# Nanobody variants against a RusA family endodeoxyribonuclease

The target is a RusA family crossover junction endodeoxyribonuclease from Eubacteriales.

Target sequence: MRIVLNGVPPSLNRFAGRLNGWEYRGEKERWTSAVQWLAKRELARLGRPAAPDFAHVAITYFFPDRRRRDPDNYGGKFLLDGLTKAGAIRDDSFAHIALTVRGDTDRKRPRTEIVVTEGDKK

Starting nanobody, numbered sequentially: QVQLVESGGGLVQAGDSLRLSCAASGRIFRLPMMGWFRQAPGKERERVASILSLADVTDYADSVKGRFTISRDNAKRTLYLQMNTLKPEDTAVYYCAAKRGDDWDYWGQGTQVTVSS

This is the structural model for those sequences.
């Protein structure tokens, strides 16, 4: 399945203070709920298949500029939670997924692309 | 505290157009799903239209598809429902709503739309 969201989730280091705790929960809820809804819709279109025992999850971020971003701040936690809640993956553990995270730039259309495919266990 | 406020309802003739507005707090407007519901007297509340902001995906009830358009103005934190080619069957109280998780948790007070023959 393929899911596209407008924009890119905030970097995890943006929430590294006490003042950001409330904003963190808001952004988590926003991004996780959007992924859950889109994934549930796509699963319904596909005949509601059961989550595979093992999946490859590929996340590509298209940033609006070339500013430095470190991949460990863009691990996709909110997105993986949404996929799990929708039943698109069993869970986000090493036993059930392989995760690929890539960064790119698209000034005209910043976005997040998620591709979930059934895979072989590694 | 008032979080969603509808406006723009009224009495119109069949075939007329009307635009509903829903002013939302910034916190509520950031929720990923917003929508319009309606309830006619003696009937259950039904979803009319919904929009997912992070993907610009819209969905409509079959009874309004092609006639109604849901949209957002991010600068004004406002949700709209453009209603064209109104019918007497569209007579109802229209509610703005927002979805936090699996449930529609936030509701406005409603605005009356009456379409006469």
């Amino acid at each position: 399945m393929r899911i596209v969201l407008n924009g890119v989730p905030p970097s995890l280091n943006r929430f590294a203070g006490r003042l950001n705790g409330w904003e963190y929960r808001g952004e988590k809820e926003r991004w996780t709920s959007a992924v859950q809804w889109l994934a549930k819709r796509e699963l319904a279109r596909l005949g509601r298949p059961a989550a595979p025992d093992f999946a490859h999850v590929a996340i590509t971020y298209f940033f609006p500029d070339r500013r430095r971003r470190d991949p460990d701040n863009y691990g996709g936690k909110f997105l993986l939670d949404g996929l799990t809640k929708a039943g698109a993956i069993r869970d986000d553990s090493f036993a059930h997924i392989a995760l690929t995270v890539r960064g790119d730039t698209d000034r005209k259309r910043p976005r997040t692309e998620i591709v979930v495919t059934e895979g072989d266990k590694k | 505290q008032v979080q969603l406020v509808e406006s723009g309802g009224g009495l119109v003739q069949a075939g007329d157009s009307l635009r509903l507005s829903c002013a939302a707090s910034g916190r509520i407007f950031r929720l990923p799903m917003m929508g319009w519901f309606r309830q006619a007297p003696g009937k259950e509340r039904e979803r009319v239209a919904s929009i997912l902001s992070l993907a610009d995906v819209t969905d409509y009830a079959d009874s309004v598809k092609g006639r109604f358009t849901i949209s957002r103005d991010n600068a004004k934190r406002t949700l709209y429902l453009q209603m064209n080619t109104l019918k007497p069957e569209d007579t109802a109280v229209y509610y703005c709503a927002a979805k936090r998780g699996d449930d529609w948790d936030y509701w406005g007070q409603g605005t009356q739309v009456t379409v006469s023959s």

All structures and binding effects here are computational estimates, and none has been tested by experiment.

## The loops along the target helix

Variant 1 combines p.Arg30Tyr and p.Pro32Arg in CDR1. Binder Arg30 makes a backbone hydrogen bond with target Arg30, and Pro32 rests against target Arg30 and Ser33. In essence, the pair sharply reduces predicted binding, so the starting design remains the incumbent. No reliable pose emerges, though a new positive charge beside the target's arginine may be unfavorable.

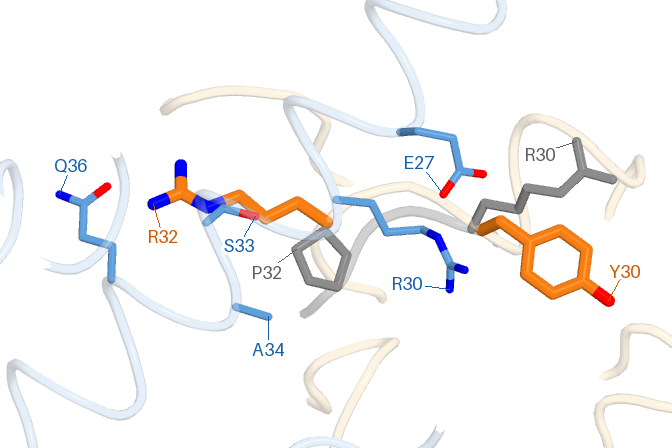
Changes p.Pro32Arg and p.Arg30Tyr near target Glu27, Arg30 and Ser33, with old side chains gray, new ones orange and target residues blue. The close-ups each come from a single predicted structure, whose polar contacts are dashed; the description keeps to bonds found in a majority of the models.

Variant 2 makes p.Leu54Ile and p.Gly101Leu. Leu54, in CDR2, nestles among target Leu5, Arg30, Trp31 and Ala34 and hydrogen-bonds backbone to backbone with target Asn6. Gly101, in CDR3, grazes target Ser33. The changes appear to impair modeled binding and are dropped. The pose is uncertain, but isoleucine branches closer to the backbone than leucine and may fit that pocket less well.

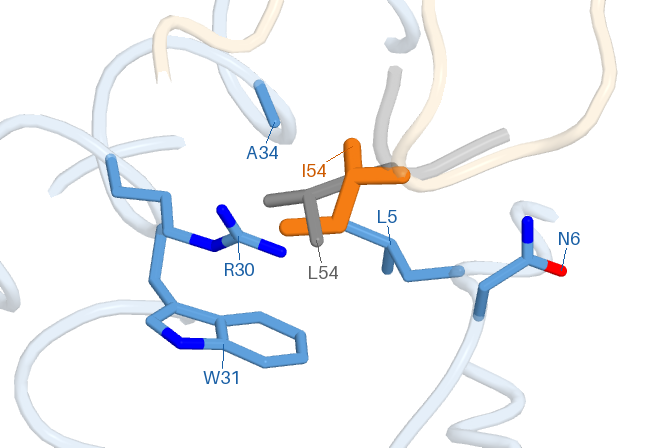
Change p.Leu54Ile among target Leu5, Asn6, Arg30, Trp31 and Ala34.

Variant 3 makes p.Phe29Ser, at a residue with no stable target contact, and p.Gly101Tyr, at the glycine near target Ser33. Adding these is expected to tighten binding, and the variant becomes the incumbent. Ser29 stays clear of the target, while Tyr101 lies against target Glu29, Thr32, Ser33, Gln36 and Lys85. A ring with a polar tip plausibly suits this polar surface, although its effect is not isolated.

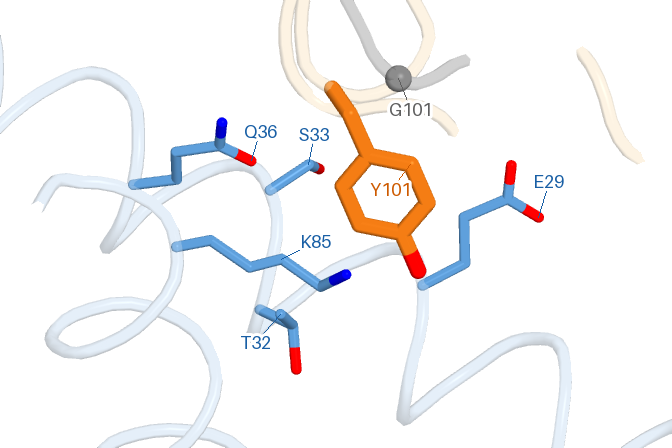
Change p.Gly101Tyr beside target Glu29, Thr32, Ser33, Gln36 and Lys85.

Variant 4 makes p.Ile28Thr, p.Arg30Ser and p.Pro32Phe. Ile28 has no lasting contact, and Pro32 touches target Arg30 and Ala34. Binder Arg30 forms a salt bridge with target Glu27 and a backbone hydrogen bond with target Arg30, whose positive charge lies close to its own. The predicted outcome is improved engagement, and all three changes carry forward.

Phe32 spreads across target Arg30, Ser33, Ala34 and Trp37, Ser30 meets target Gly26, and Thr28 makes no steady contact. Binder Ser29 and Arg100 gain backbone hydrogen bonds to target Arg30 and Ser33, respectively, while Asp102 loses its bond to target Gln36. Broader packing and relief of charge repulsion may together outweigh the lost bonds.

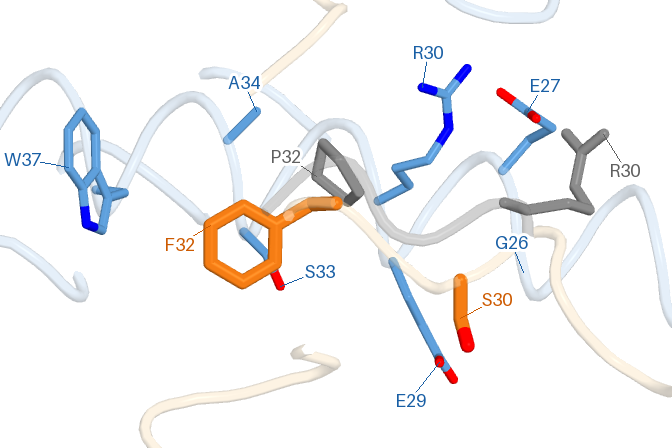
Changes p.Pro32Phe and p.Arg30Ser near target Gly26, Glu27, Arg30, Ser33, Ala34 and Trp37.

Variant 5 makes p.Ser30Pro and p.Arg100Asn. Ser30 sits against target Gly26, and Arg100 has a salt bridge to target Glu29 plus its bond to target Ser33. In the prediction, this set underperforms the incumbent by a wide margin. Asn100 holds no steady contact, Pro30 only brushes target Arg30, and binder Ser29 loses its contacts. Both the missing charge pair and a stiffer CDR1 could contribute.

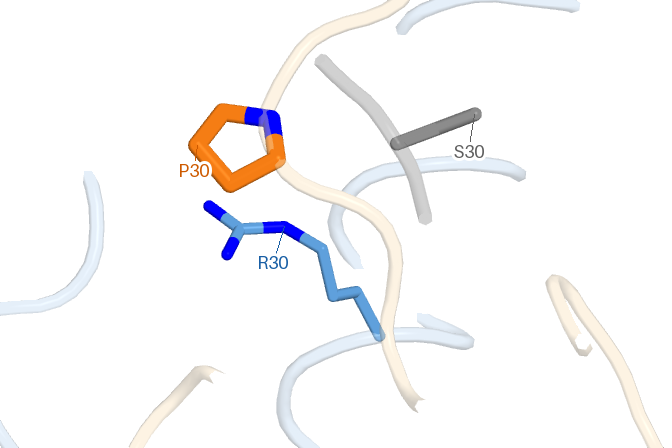
Change p.Ser30Pro near target Arg30, with the old binder laid onto the new pose.

## The surface around target Trp37 and Gln36

Variant 6 makes p.Leu52Tyr and p.Arg100Leu. Leu52 lies against target Trp37 and Leu38, and Arg100 pairs with target Glu29. The net effect is much weaker predicted binding, and the incumbent stays. No dependable pose forms. Leucine cannot make the salt bridge, and tyrosine may crowd the hydrophobic patch.

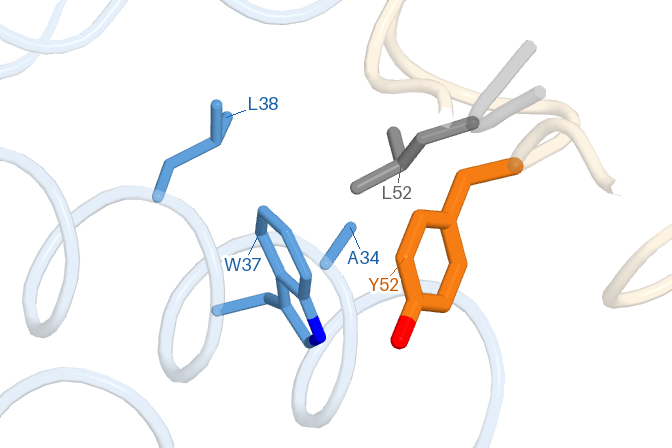
Change p.Leu52Tyr beside target Ala34, Trp37 and Leu38.

Variant 7 makes p.Leu31Pro and p.Asp102Leu. Leu31 lightly touches target Arg30, and Asp102 skims target Gln36 and Lys40. The pair appears to impair modeled binding severely and is discarded. Pro31 has no steady contact and Leu102 only grazes target Gln36. The backbone hydrogen bonds of binder Ser29 and Arg100 disappear, suggesting that peripheral residues can help position their neighbors.

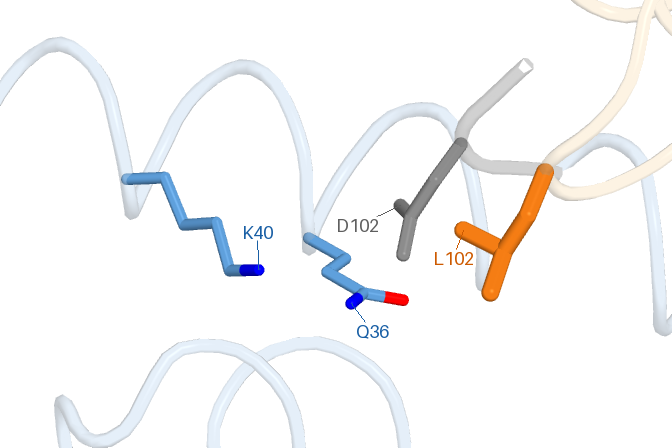
Change p.Asp102Leu near target Gln36 and Lys40.

## The pocket at target Trp31 and the helix near Gly26

Variant 8 makes p.Leu54Arg, p.Ala55Gln and p.Arg100Trp. Leu54 fills the pocket beside target Trp31, Ala55 touches target Leu38, and Arg100 pairs with target Glu29. Adding these should make binding far weaker, by prediction, and none is kept. The pose is unresolved. Charge in a largely nonpolar pocket and removal of the salt bridge are both plausible costs.

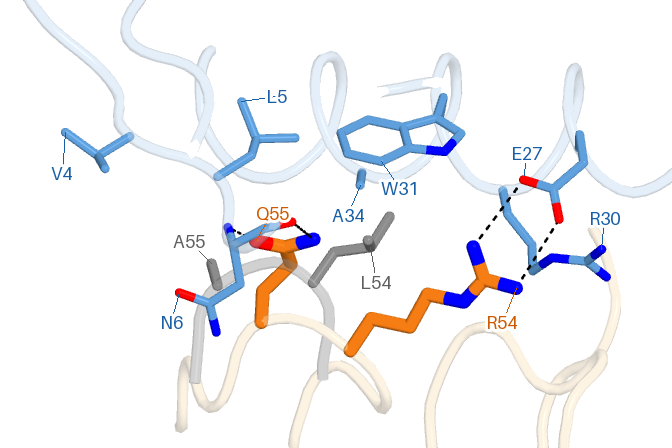
Changes p.Leu54Arg and p.Ala55Gln near target Val4, Leu5, Asn6, Arg30, Trp31 and Ala34.

Variant 9 makes p.Arg27Ala, p.Ser30Gln and p.Leu54Ile. The original residues contact target Trp22, Gly26 and the Trp31 pocket, respectively. The computed outcome is a large loss of engagement, leaving the incumbent in place. Without a trustworthy pose the causes cannot be separated, though alanine gives up the long side chain that can lie along a tryptophan ring.

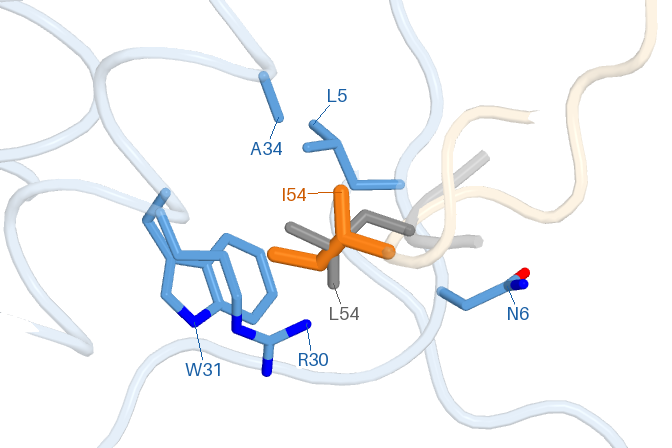
Change p.Leu54Ile among target Leu5, Asn6, Arg30, Trp31 and Ala34.

Variant 10 makes p.Arg27Thr, p.Ser30Trp and p.Phe32Asn. Arg27 leans on target Trp22, Ser30 on target Gly26, and Phe32 on the helix from target Arg30 to Trp37. The set falls far below the incumbent in predicted binding. Trp30 reaches target Trp22 and Gly26, but Thr27 makes no stable contact and Asn32 keeps only target Ser33. The new tryptophan contact probably cannot repay the packing lost at the other two sites.

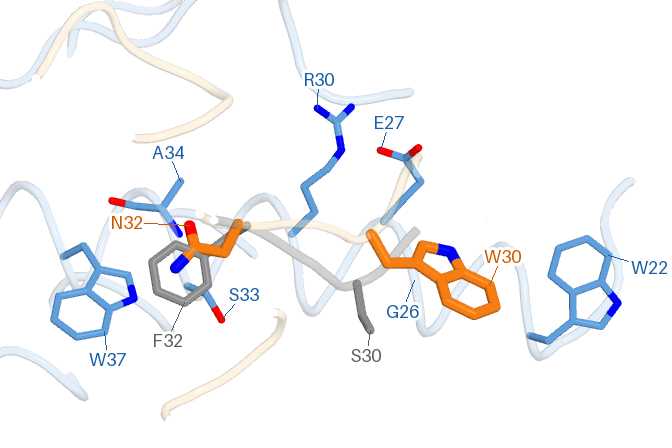
Changes p.Phe32Asn and p.Ser30Trp near target Trp22, Gly26, Arg30, Ser33 and Trp37.

Variant 11 makes p.Arg27Leu and p.Leu54Gln, at the residues touching target Trp22 and the Trp31 pocket. Their basic effect is a steep drop in predicted binding, and neither is retained. The model settles on no clear pose. A polar amide may be a poor substitute for leucine in that pocket.

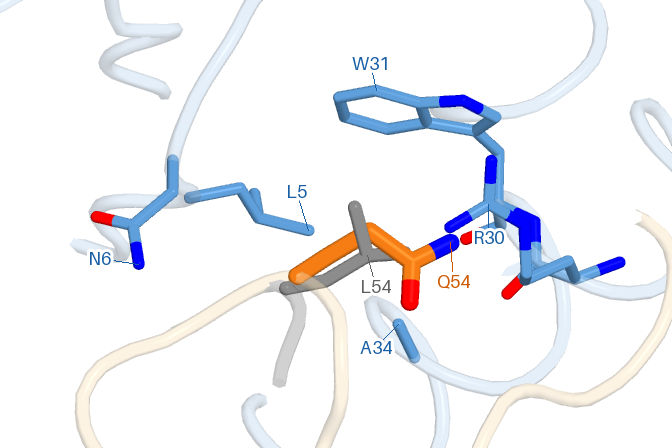
Change p.Leu54Gln among target Leu5, Asn6, Arg30, Trp31 and Ala34.

Variant 12 makes p.Ser29Asn and p.Met33Ile. Ser29 touches target Glu23 and Gly26 and makes backbone hydrogen bonds with target Glu23 and Arg30, while Met33 rests on target Trp37. The pair appears to harm modeled binding greatly and is set aside. Asn29 keeps both bonds but loses the packing, Ile33 still meets target Trp37, and binder Arg100 loses its bond to target Ser33. These modest differences do not readily explain so large a loss.

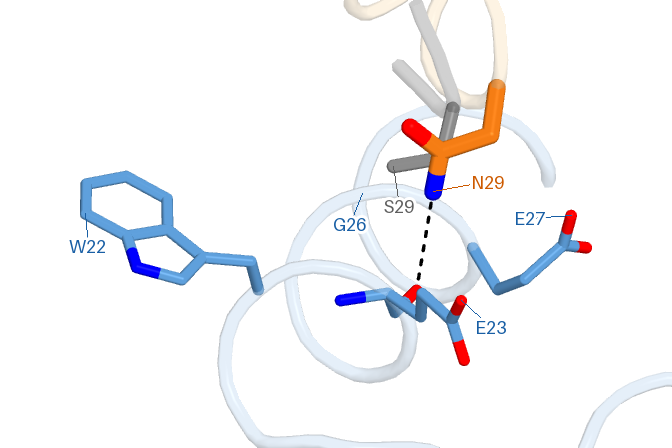
Change p.Ser29Asn near target Trp22, Glu23, Gly26 and Glu27.

Variant 13 makes p.Ser30Tyr and p.Ala55Gly, at the residues touching target Gly26 and Leu38. Adding them is expected to weaken binding greatly, so the incumbent holds. Tyr30 still meets target Gly26, but Gly55 merely brushes target Asn6. Binder Ser29 loses its packing and Arg100 its backbone bond. The bulky ring may displace CDR1, and glycine may loosen CDR2.

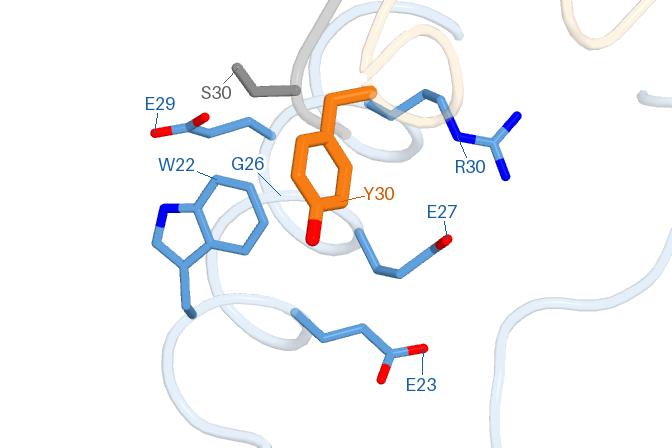
Change p.Ser30Tyr near target Trp22, Glu23, Gly26, Glu27 and Arg30.

## Around target Asn6 and Arg30

Variant 14 makes p.Leu31Ile and p.Ser53Leu. Leu31 is in marginal contact with target Arg30, and Ser53 makes a backbone hydrogen bond with target Asn6. The predicted outcome is better engagement, making this the new incumbent. Ile31 gains a backbone hydrogen bond to target Arg30, while Leu53 only grazes target Asn6 and Ala55 loses its packing on target Leu38. The contacts alone do not explain the gain, which may reflect better-seated loops.

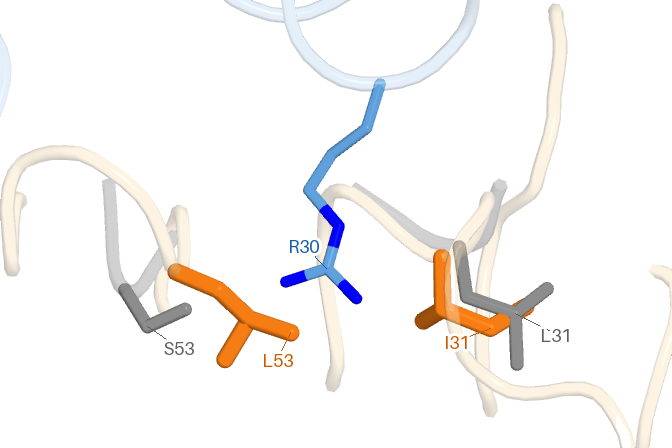
Changes p.Ser53Leu and p.Leu31Ile near target Arg30.

Variant 15 makes p.Leu53Val and p.Leu54Ser, replacing the leucine that skims target Asn6 and the one in the Trp31 pocket. The pair is predicted to trail the incumbent badly. Val53 meets target Arg30. Ser54 keeps the backbone bond to target Asn6 and adds a hydrogen bond to target Arg30, but loses the pocket packing, and binder Ile31 loses its bond. The new polar contact seems a poor trade for a filled pocket.

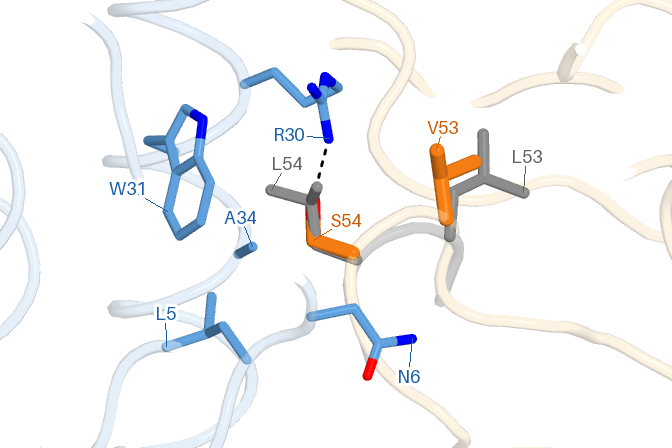
Changes p.Leu54Ser and p.Leu53Val near target Leu5, Asn6, Arg30, Trp31 and Ala34.

Variant 16 makes p.Ser30Glu and p.Leu54Arg, at the residues facing target Gly26 and the Trp31 pocket. Put simply, they cut predicted binding sharply, and both are dropped. No credible pose results. Each could bring like charges together, the glutamate near target Glu27 and the arginine near target Arg30.

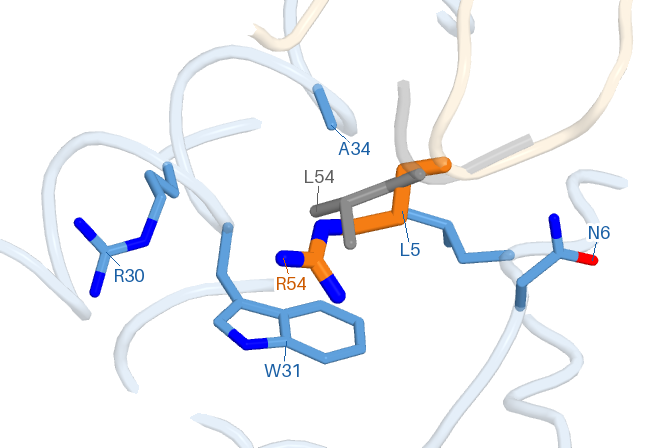
Change p.Leu54Arg among target Leu5, Asn6, Arg30, Trp31 and Ala34.

Variant 17 makes p.Leu54Gln and p.Asp56His. Leu54 occupies the pocket, and both residues hydrogen-bond to target Asn6. The changes appear to impair modeled binding heavily and are not adopted. Both of those bonds survive, and Gln54 also bonds to target Arg30 and touches target Trp31. However, it no longer packs against target Leu5 or Ala34, and binder Ile31 loses its bond. Incomplete nonpolar filling is again a likely cost.

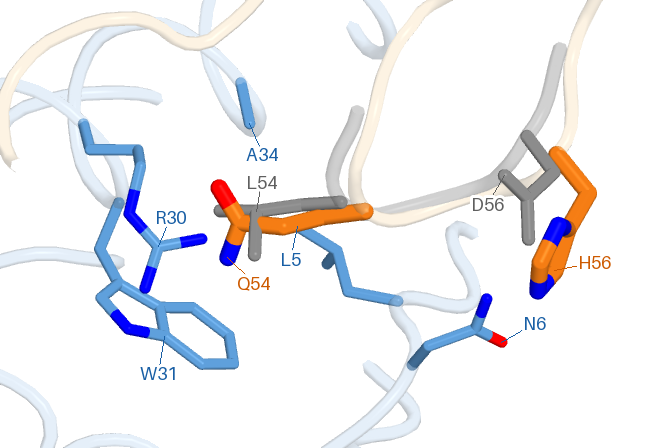
Changes p.Leu54Gln and p.Asp56His near target Leu5, Asn6, Arg30, Trp31 and Ala34.

Variant 18 makes p.Thr28Ile, p.Ser30Gln and p.Leu54Ile. Thr28 now has a backbone hydrogen bond with target Arg30, Ser30 touches target Gly26, and Leu54 sits in the pocket. Adding the three is expected to make binding much weaker, and the incumbent stands. The pose is unreliable, as in variant 9, which shares two of these changes and likewise suggests sensitivity to side-chain shape.

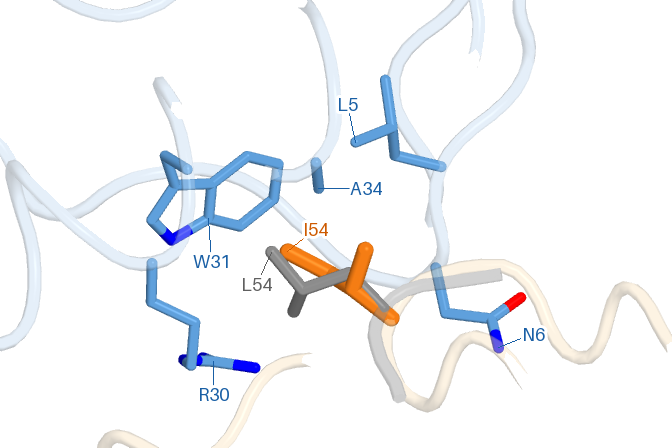
Change p.Leu54Ile among target Leu5, Asn6, Arg30, Trp31 and Ala34.

Variant 19 makes p.Leu52Tyr and p.Ala55Met. Leu52 contacts target Ala34, Trp37 and Leu38, while Ala55 lightly touches target Val4, Asn6 and Leu38. The computed outcome is a major loss of engagement, and neither change is kept. No firm pose is found, and the two larger side chains may simply lack room.

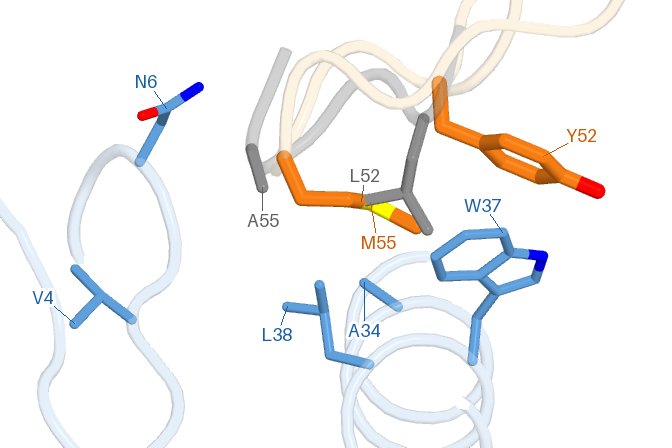
Changes p.Ala55Met and p.Leu52Tyr near target Val4, Asn6, Ala34, Trp37 and Leu38.

## The whole interface

The best design is variant 14, carrying p.Ile28Thr, p.Phe29Ser, p.Arg30Ser, p.Leu31Ile, p.Pro32Phe, p.Ser53Leu and p.Gly101Tyr. It is predicted to bind far better than the starting design, with a confidently modeled interface.

Final sequence: QVQLVESGGGLVQAGDSLRLSCAASGRTSSIFMMGWFRQAPGKERERVASILLLADVTDYADSVKGRFTISRDNAKRTLYLQMNTLKPEDTAVYYCAAKRYDDWDYWGQGTQVTVSS

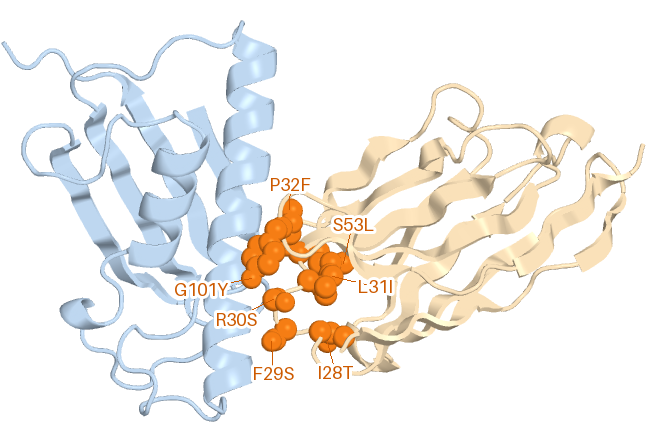
The final complex, with the target pale blue, the binder pale orange and side chains that differ from the start as orange spheres.

Because every variant combines changes, preferences at single positions are inferences. The predictions favor a hydrophobic center: binder Leu54 in the pocket of target Leu5, Arg30, Trp31 and Ala34, with binder Phe32, Met33, Leu52 and Val57 gathered around target Trp37. Binder Asp56 and the Leu54 backbone hydrogen-bond to target Asn6.

In CDR1, they favor Arg27 against target Trp22, small serines at 29 and 30 against target Gly26, and backbone hydrogen bonds from Thr28, Ser29 and Ile31 to target Arg30. In CDR3, they favor a positive Arg100 and an aromatic, polar-tipped Tyr101, which in the final model form a salt bridge and a hydrogen bond with target Glu29.

On the binder, the predictions argue against replacing Leu54, even with isoleucine, and against removing Arg27 or Arg100. They also disfavor proline at 30 or 31, bulky or charged side chains at 30, and larger residues at 52 or 55.